# Designing a helical minibinder against a phosphotransferase EIIB

How do you cover a patch of greasy side chains when charged groups sit right beside them? That is the problem at this site on the EIIB component of a phosphotransferase system from Demequina. Its strands and a neighbouring loop present aliphatic side chains, arginines and exposed backbone, each with different chemical needs.

The target sequence is: MAVEQTVLASAVIGLAGGVDNIVSAGRCLVRLRLRLVDPALADLDAIRALPGVSIAIRSAGELHVAPSAGLEELHATVAAVVASRS

The starting design, a 94-residue minibinder, is: HNSWSSKQLIIIRIIIRAFLEIYIKQGAENEESAKRAAKETRKFVKKNGLSGLSEEELENIFDVVFLTYEQYKEEGKSIDELVDLVLEQLIKMQ

A model of the two together, with the target as the first chain:
């Protein structure tokens, strides 16, 4: 388990509005896809500024984050945190 | 990809520009129109014999073009500037 992706996952979750704001965590191609309860809670500018994030957009109630590397590890980490809440 | 040759980079730039022009002409609305732009760009690639990239590489290029455009679309960048930004992101992301 890469410590870097754990740190990035925590930052993305927090800046997405916290784990309770995340309905589900998916992935496709180059993107982590987070469906959000309230998309307005995501701090997109802060996510874009994170080390390890290349691109981030808000689209159709989802937050899409393209990391510079390690998408599979990032997705697995975020999905585990989302699955383990409460 | 740090493994792309000079010839591949020229081809990639042509493909990025084609996708951008098609996507913008369609109204640059959403992911659905980006899928249509990707389909049309594949026809352009085939018609013009732009070989040397795998299907997976093409899919990743199209995804990065869409994401880059959506992130930077309100900054008033020219198509030339957007092509440069997309290539920069592709190199950065491997």
């Amino acid at each position: 388990m890469a410590v870097e992706q754990t740190v990035l996952a925590s930052a993305v979750i927090g800046l997405a509005g916290g784990v309770d704001n995340i309905v589900s965590a998916g992935r496709c191609l180059v993107r982590l896809r987070l469906r959000l309860v309230d998309p307005a809670l995501a701090d997109l500018d802060a996510i874009r500024a994170l080390p390890g994030v290349s691109i981030a957009i808000r689209s159709a109630g989802e937050l899409h984050v393209a990391p510079s590397a390690g998408l599979e590890e990032l997705h697995a980490t975020v999905a585990a945190v989302v699955a383990s809440r409460s | 990809h740090n493994s792309w040759s000079s010839k591949q980079l020229i081809i990639i730039r042509i493909i990025i520009r084609a996708f951008l022009e098609i996507y913008i002409k369609q109204g640059a609305e959403n992911e659905e129109s980006a899928k249509r732009a990707a389909k049309e760009t594949r026809k352009f690639v085939k018609k013009n014999g732009l070989s040397g990239l795998s299907e997976e590489e093409l899919e990743n290029i199209f995804d990065v073009v869409f994401l880059t455009y959506e992130q930077y679309k309100e900054e008033g960048k020219s198509i030339d500037e957007l092509v440069d930004l997309v290539l920069e992101q592709l190199i950065k992301m491997q």

None of these binders has been made or assayed, so every structure and binding effect is a prediction.

At the start, the binder's third helix makes most of the contacts. Its D63 meets the target loop at L29, V30 and R31, while its F66, L67, E70 and Q71 lie along the target strand bearing I55 and I57. The fourth helix adds Q89 and M93. From the second helix, binder E31 forms salt bridges with target R31 and R33.

Every substitution is in the binder. Each variant is built on and compared with the best design so far, which we call the template.

## Along the strand and into the loop

We begin with Q89->K, in the fourth helix, and predicted binding is stronger. The glutamine rests against target I55. Lysine keeps that contact and adds a hydrogen bond to the backbone of target S54, a plausible source of the gain. This variant becomes the template.

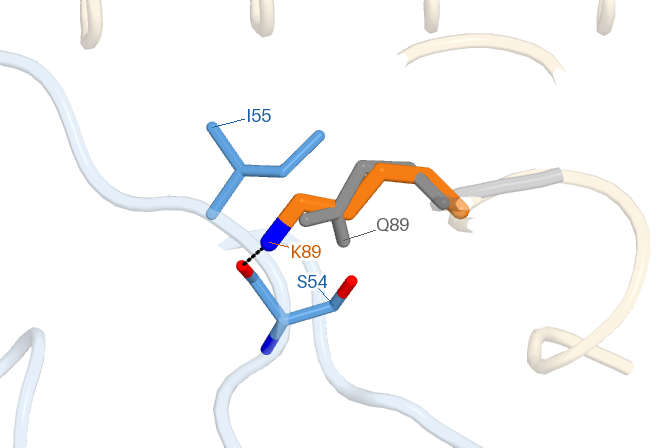
Q89->K beside target S54 and I55, with the old side chain in gray, the new one in orange and target residues in blue. Here and below, any dashes link polar atoms that lie close in one sampled model; the description keeps to bonds found in a majority of the models.

L67->E, in the third helix, is predicted to impair binding severely. The leucine nestles among target R31, I55 and I57. With glutamate, the binder cannot be placed reliably, so we have no new contacts to read. The likely trouble is the cost of burying a charge against two isoleucines. We keep L67.

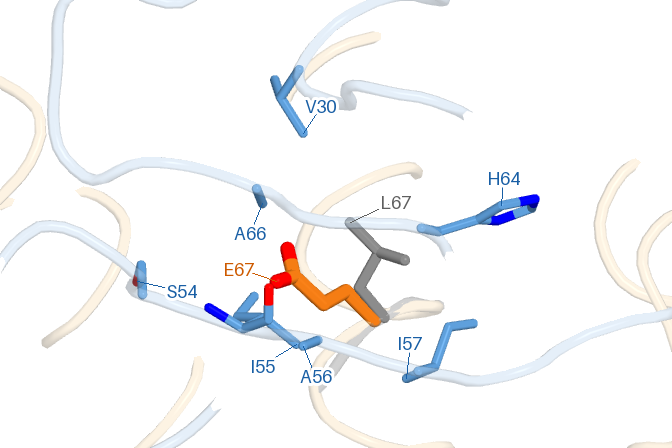
L67->E, overlaid on the earlier design's pose, near target V30, I55 and I57.

The pair D63->E/K89->V is predicted to be helpful. The aspartate has a salt bridge to target R31 and a hydrogen bond to the backbone of target V30. Glutamate, one carbon longer, retains both and also bonds to the backbone of target L29, though it no longer packs against R31. Valine stays on target I55 but gives up the bond to S54, and binder M93 leaves target V30. The extra bond to the loop is an attractive explanation, but this variant cannot separate the two substitutions. Both enter the template.

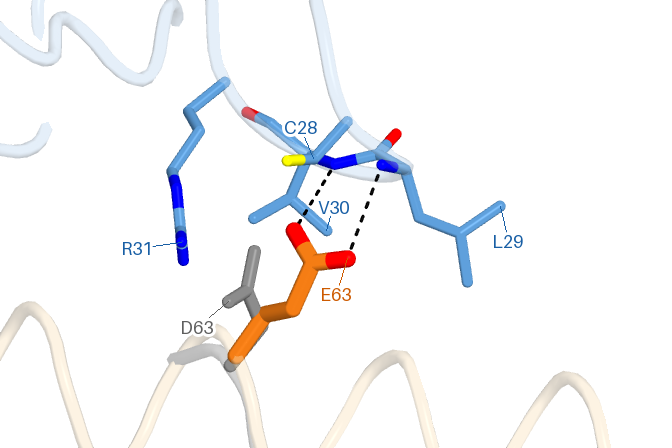
D63->E beside target C28, L29, V30 and R31.

With N60->A, one helical turn from position 63, predicted binding is stronger. Asparagine and alanine both merely graze target L29 and V30. Elsewhere, binder F66 loses contact with target R31, and binder M93 with target S54. These contacts do not explain the gain. The alanine is carried forward.

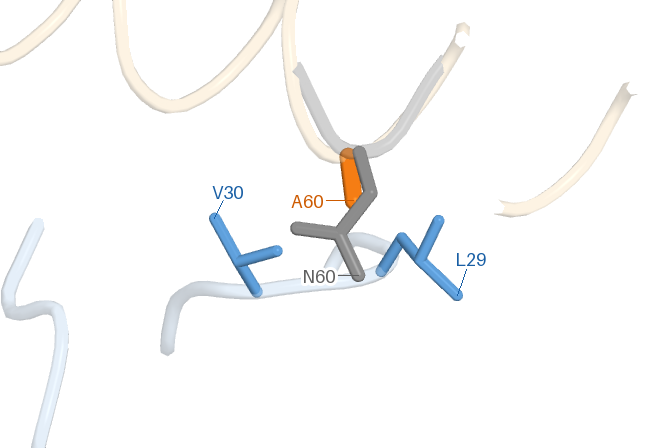
N60->A next to target L29 and V30.

## The face of the third helix

Q71->W is predicted to be harmful. The glutamine hydrogen-bonds to target R48 and to the backbone of target A56, while leaning on R48 and I55. Tryptophan preserves the packing but makes neither bond, which suggests that bulk is a poor replacement for a well-placed amide. Q71 stays.

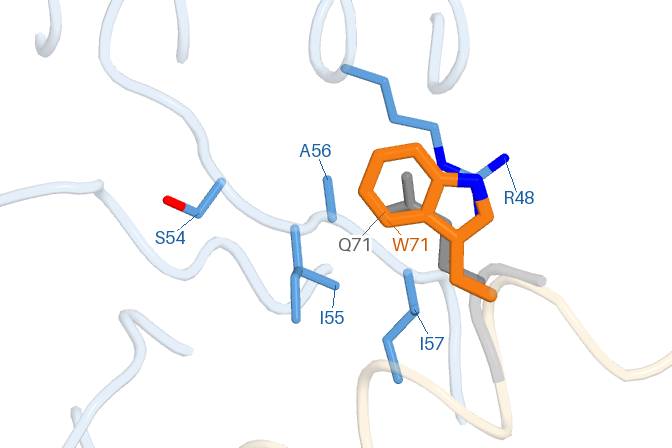
Q71->W with target R48, I55 and A56.

For E63->M/L67->E, predicted binding is much weaker. In the template, these positions hold the target loop and the two strand isoleucines, respectively. The variant has no dependable bound structure. Since L67->E is already very damaging alone, we learn little about the methionine, and we keep neither.

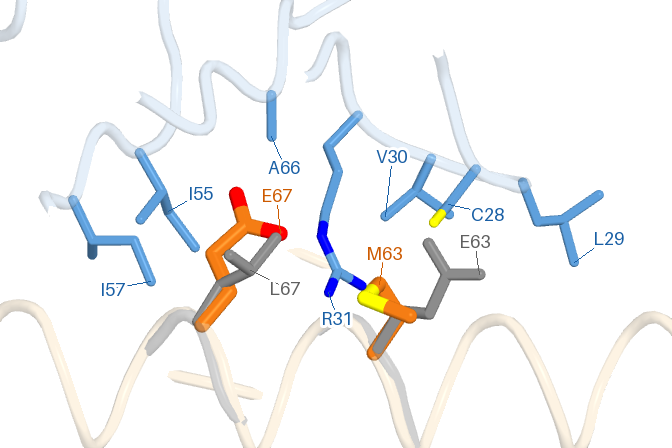
E63->M/L67->E, overlaid on the earlier design's pose, with target L29, V30, R31, I55 and I57.

A60->W/E63->V is predicted to impair binding greatly. Tryptophan lies against target L29 and V30, which alanine hardly reaches. Valine touches target V30 and R31 but lacks the glutamate's backbone hydrogen bonds and salt bridge. Other contacts shift too: binder E56 leaves target L29, binder M93 moves from target A66 to S54, and binder Q94 gains a backbone hydrogen bond with target S68. Losing the polar hold on the loop may be responsible, although the bulky tryptophan could contribute. The template stands.

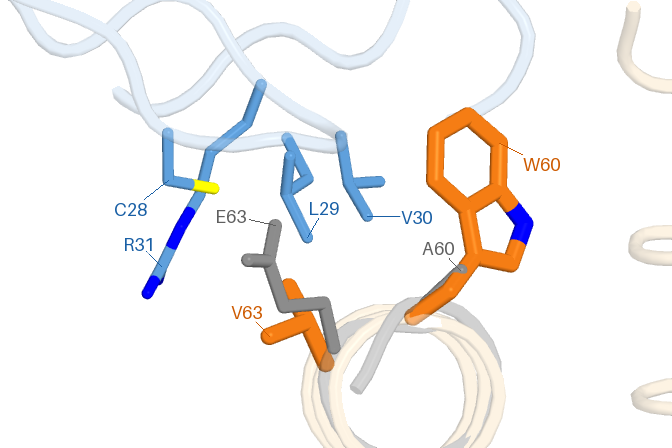
A60->W/E63->V at the target loop, from C28 to R31.

## Around the target's two isoleucines

V89->Q restores the starting residue and is predicted to be harmless, with no real gain either. Both side chains sit against target I55, and binder M93 trades target A66 for S54. That contact with I55 apparently does not require a fully nonpolar residue. The template retains valine.

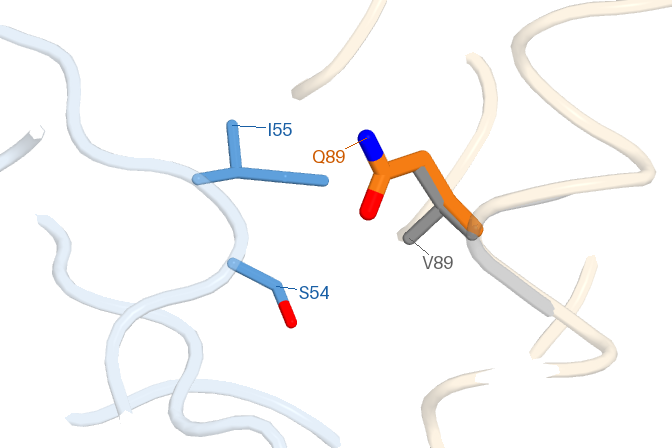
V89->Q beside target S54 and I55.

After F66->R, predicted binding is far weaker. The phenylalanine covers target I57. Arginine gives up that contact and finds a hydrogen bond to target S59, but it also brings a positive charge close to target R31. Binder M93 comes off target A66 as well. Repulsion and lost nonpolar packing probably outweigh the new bond, and we stay with F66.

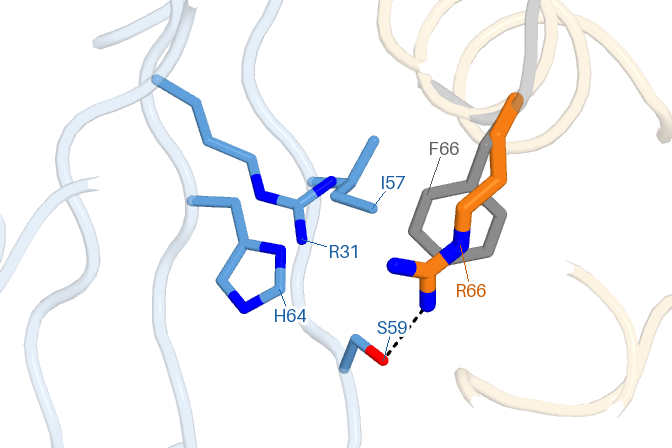
F66->R among target R31, I57, S59 and H64.

E31->D/F66->I is predicted to be very harmful. In the template, binder E31 pairs with target R31 and R33, despite lying near the like-charged target E62, and F66 rests on target I57. Neither replacement holds a steady contact with the target, and binder M93 again loses target A66. Both new side chains may simply be too short, though we cannot divide the loss between them. Neither is adopted.

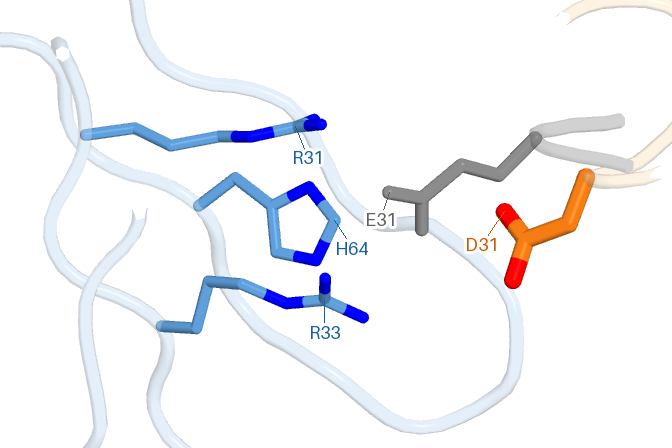
E31->D near target R31, R33 and H64.

## The edges of the interface

E59->I leaves predicted binding essentially unchanged. Glutamate at this third-helix position touches target L29, and so does isoleucine. The glutamate's carbon chain may already supply what this contact needs. E59 remains.

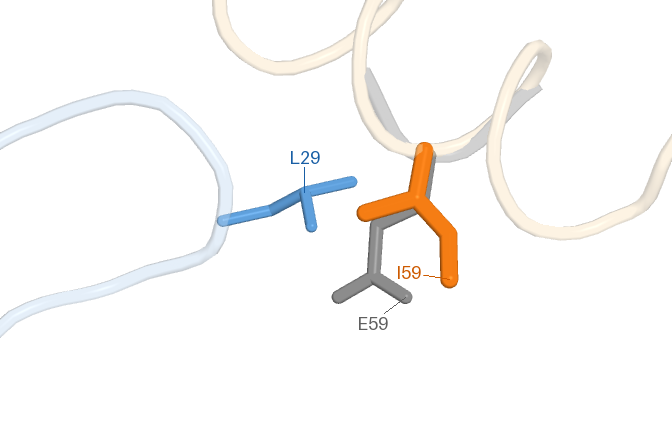
E59->I beside target L29.

V89->F is predicted to be neutral. The ring keeps valine's contact with target I55 and extends to S54, while binder E63 picks up target C28. More contact, then, does not necessarily mean stronger predicted binding. We continue with valine.

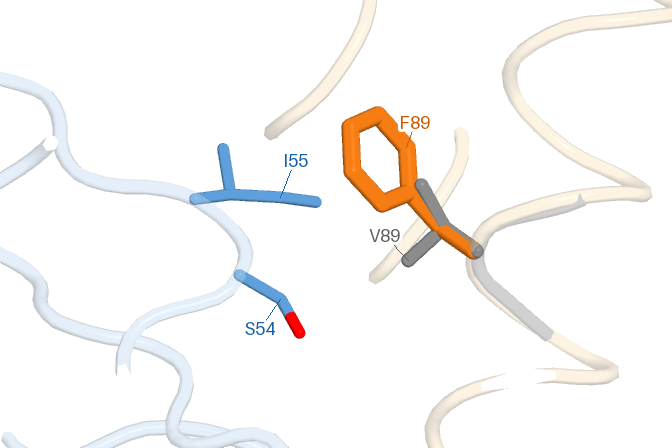
V89->F with target S54 and I55.

## Around the loop's arginine

With F66->M, predicted binding is weaker. Where the ring lies against target I57, methionine only brushes I57 and R31. The loss is milder than with arginine, perhaps because no repelling charge is added. Still, being nonpolar does not seem sufficient here, and the template keeps its phenylalanine.

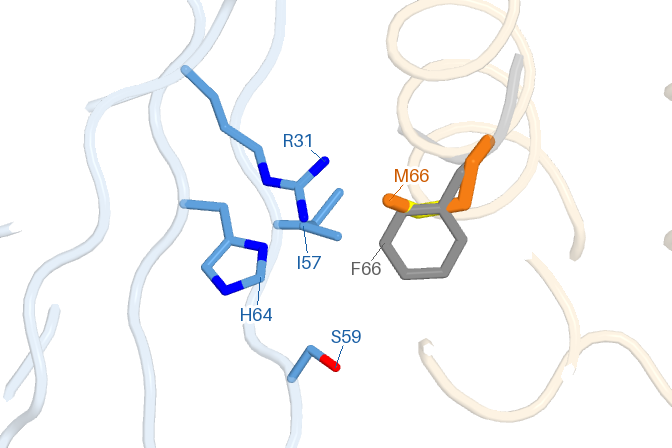
F66->M among target R31, I57, S59 and H64.

E63->D, a return to the starting residue, is predicted to impair binding sharply. Aspartate keeps the salt bridge to target R31 and still touches V30, but in this template it loses both backbone hydrogen bonds and the contact with L29. Binder F66 regains target R31 without making up the difference. Here we see position 63 in isolation and at constant charge, so the result points to reach. We keep the glutamate.

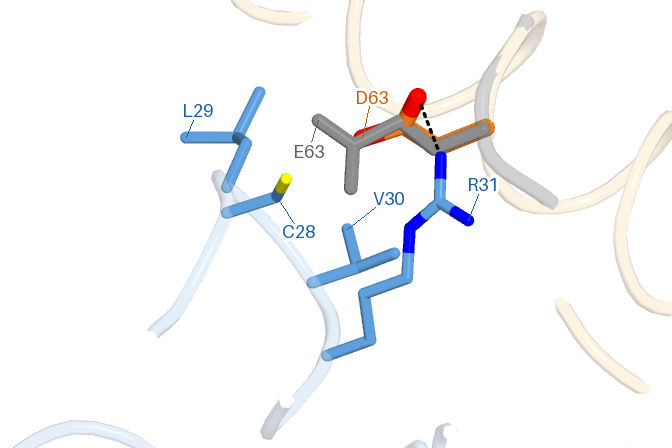
E63->D beside target C28, L29, V30 and R31.

Predicted binding is much weaker with L67->D. Like leucine, the aspartate contacts target I55 and I57, and it replaces packing against target R31 with a salt bridge. Binder E63 and M93 also gain contacts, with target R31 and V30 respectively. Together with L67->E, this suggests that stripping water from a carboxylate on this nonpolar patch costs more than a salt bridge can repay. Leucine stays.

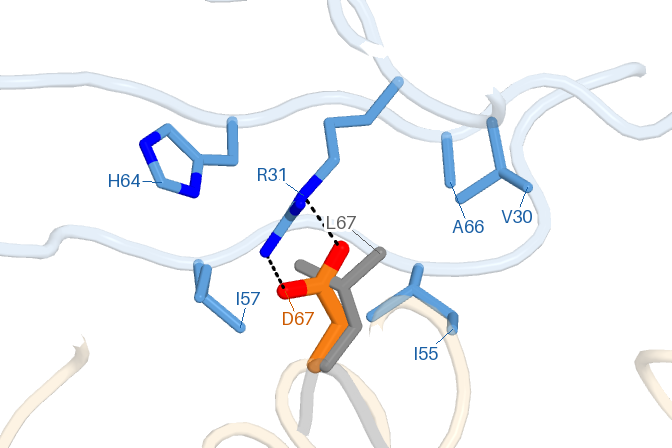
L67->D with target V30, R31, I55 and I57.

E63->I is predicted to be harmful. Isoleucine lies against target L29, V30 and R31, but can form neither the glutamate's hydrogen bonds nor its salt bridge. Notice that the loss is smaller than with aspartate, possibly because isoleucine still covers L29. Charge alone does not account for this position's preferences. The template is unchanged.

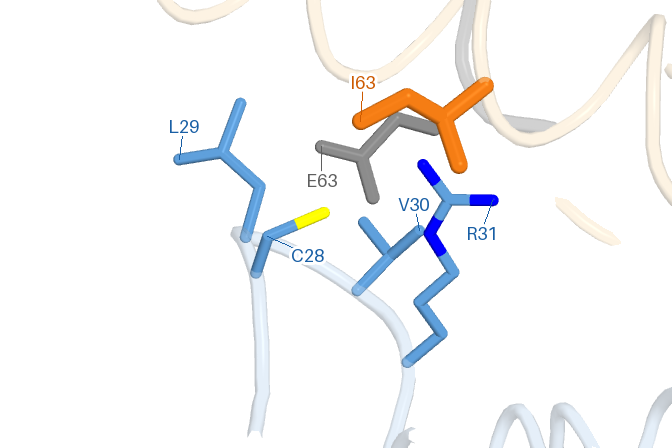
E63->I at the target loop, from C28 to R31.

## The whole interface

The best design carries N60->A/D63->E/Q89->V relative to the start. Its predicted binding is far stronger, and its interface is modelled with confidence.

Its sequence is: HNSWSSKQLIIIRIIIRAFLEIYIKQGAENEESAKRAAKETRKFVKKNGLSGLSEEELEAIFEVVFLTYEQYKEEGKSIDELVDLVLEVLIKMQ

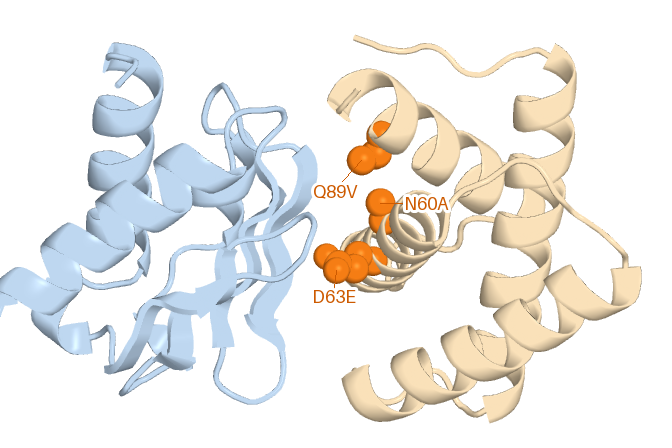
The final complex, with the target in pale blue, the binder in pale orange and the side chains that differ from the start as orange spheres.

So what does this target want? The predictions favor a helix that matches polar groups to the target's backbone and arginines, and nonpolar groups to its isoleucines. At binder position 63, that means glutamate, long enough to bond to the backbone of target L29 and V30 while pairing with R31. At 66 and 67, it means phenylalanine on target I57 and leucine across I55 and I57. At 71, glutamine supplies hydrogen bonds to target R48 and the A56 backbone. Binder E31 complements target R31 and R33, although its contribution is never tested alone.

At the edges, alanine is favored over asparagine at binder position 60, while 59 accepts glutamate or isoleucine. Position 89 takes valine, glutamine or phenylalanine about equally, and lysine outdoes glutamine in the starting design.

The predictions disfavor an acid at 67, a positive charge or the loss of the ring at 66, a shorter acid at 63, and trading the hydrogen bonds at 63 or 71 for nonpolar bulk.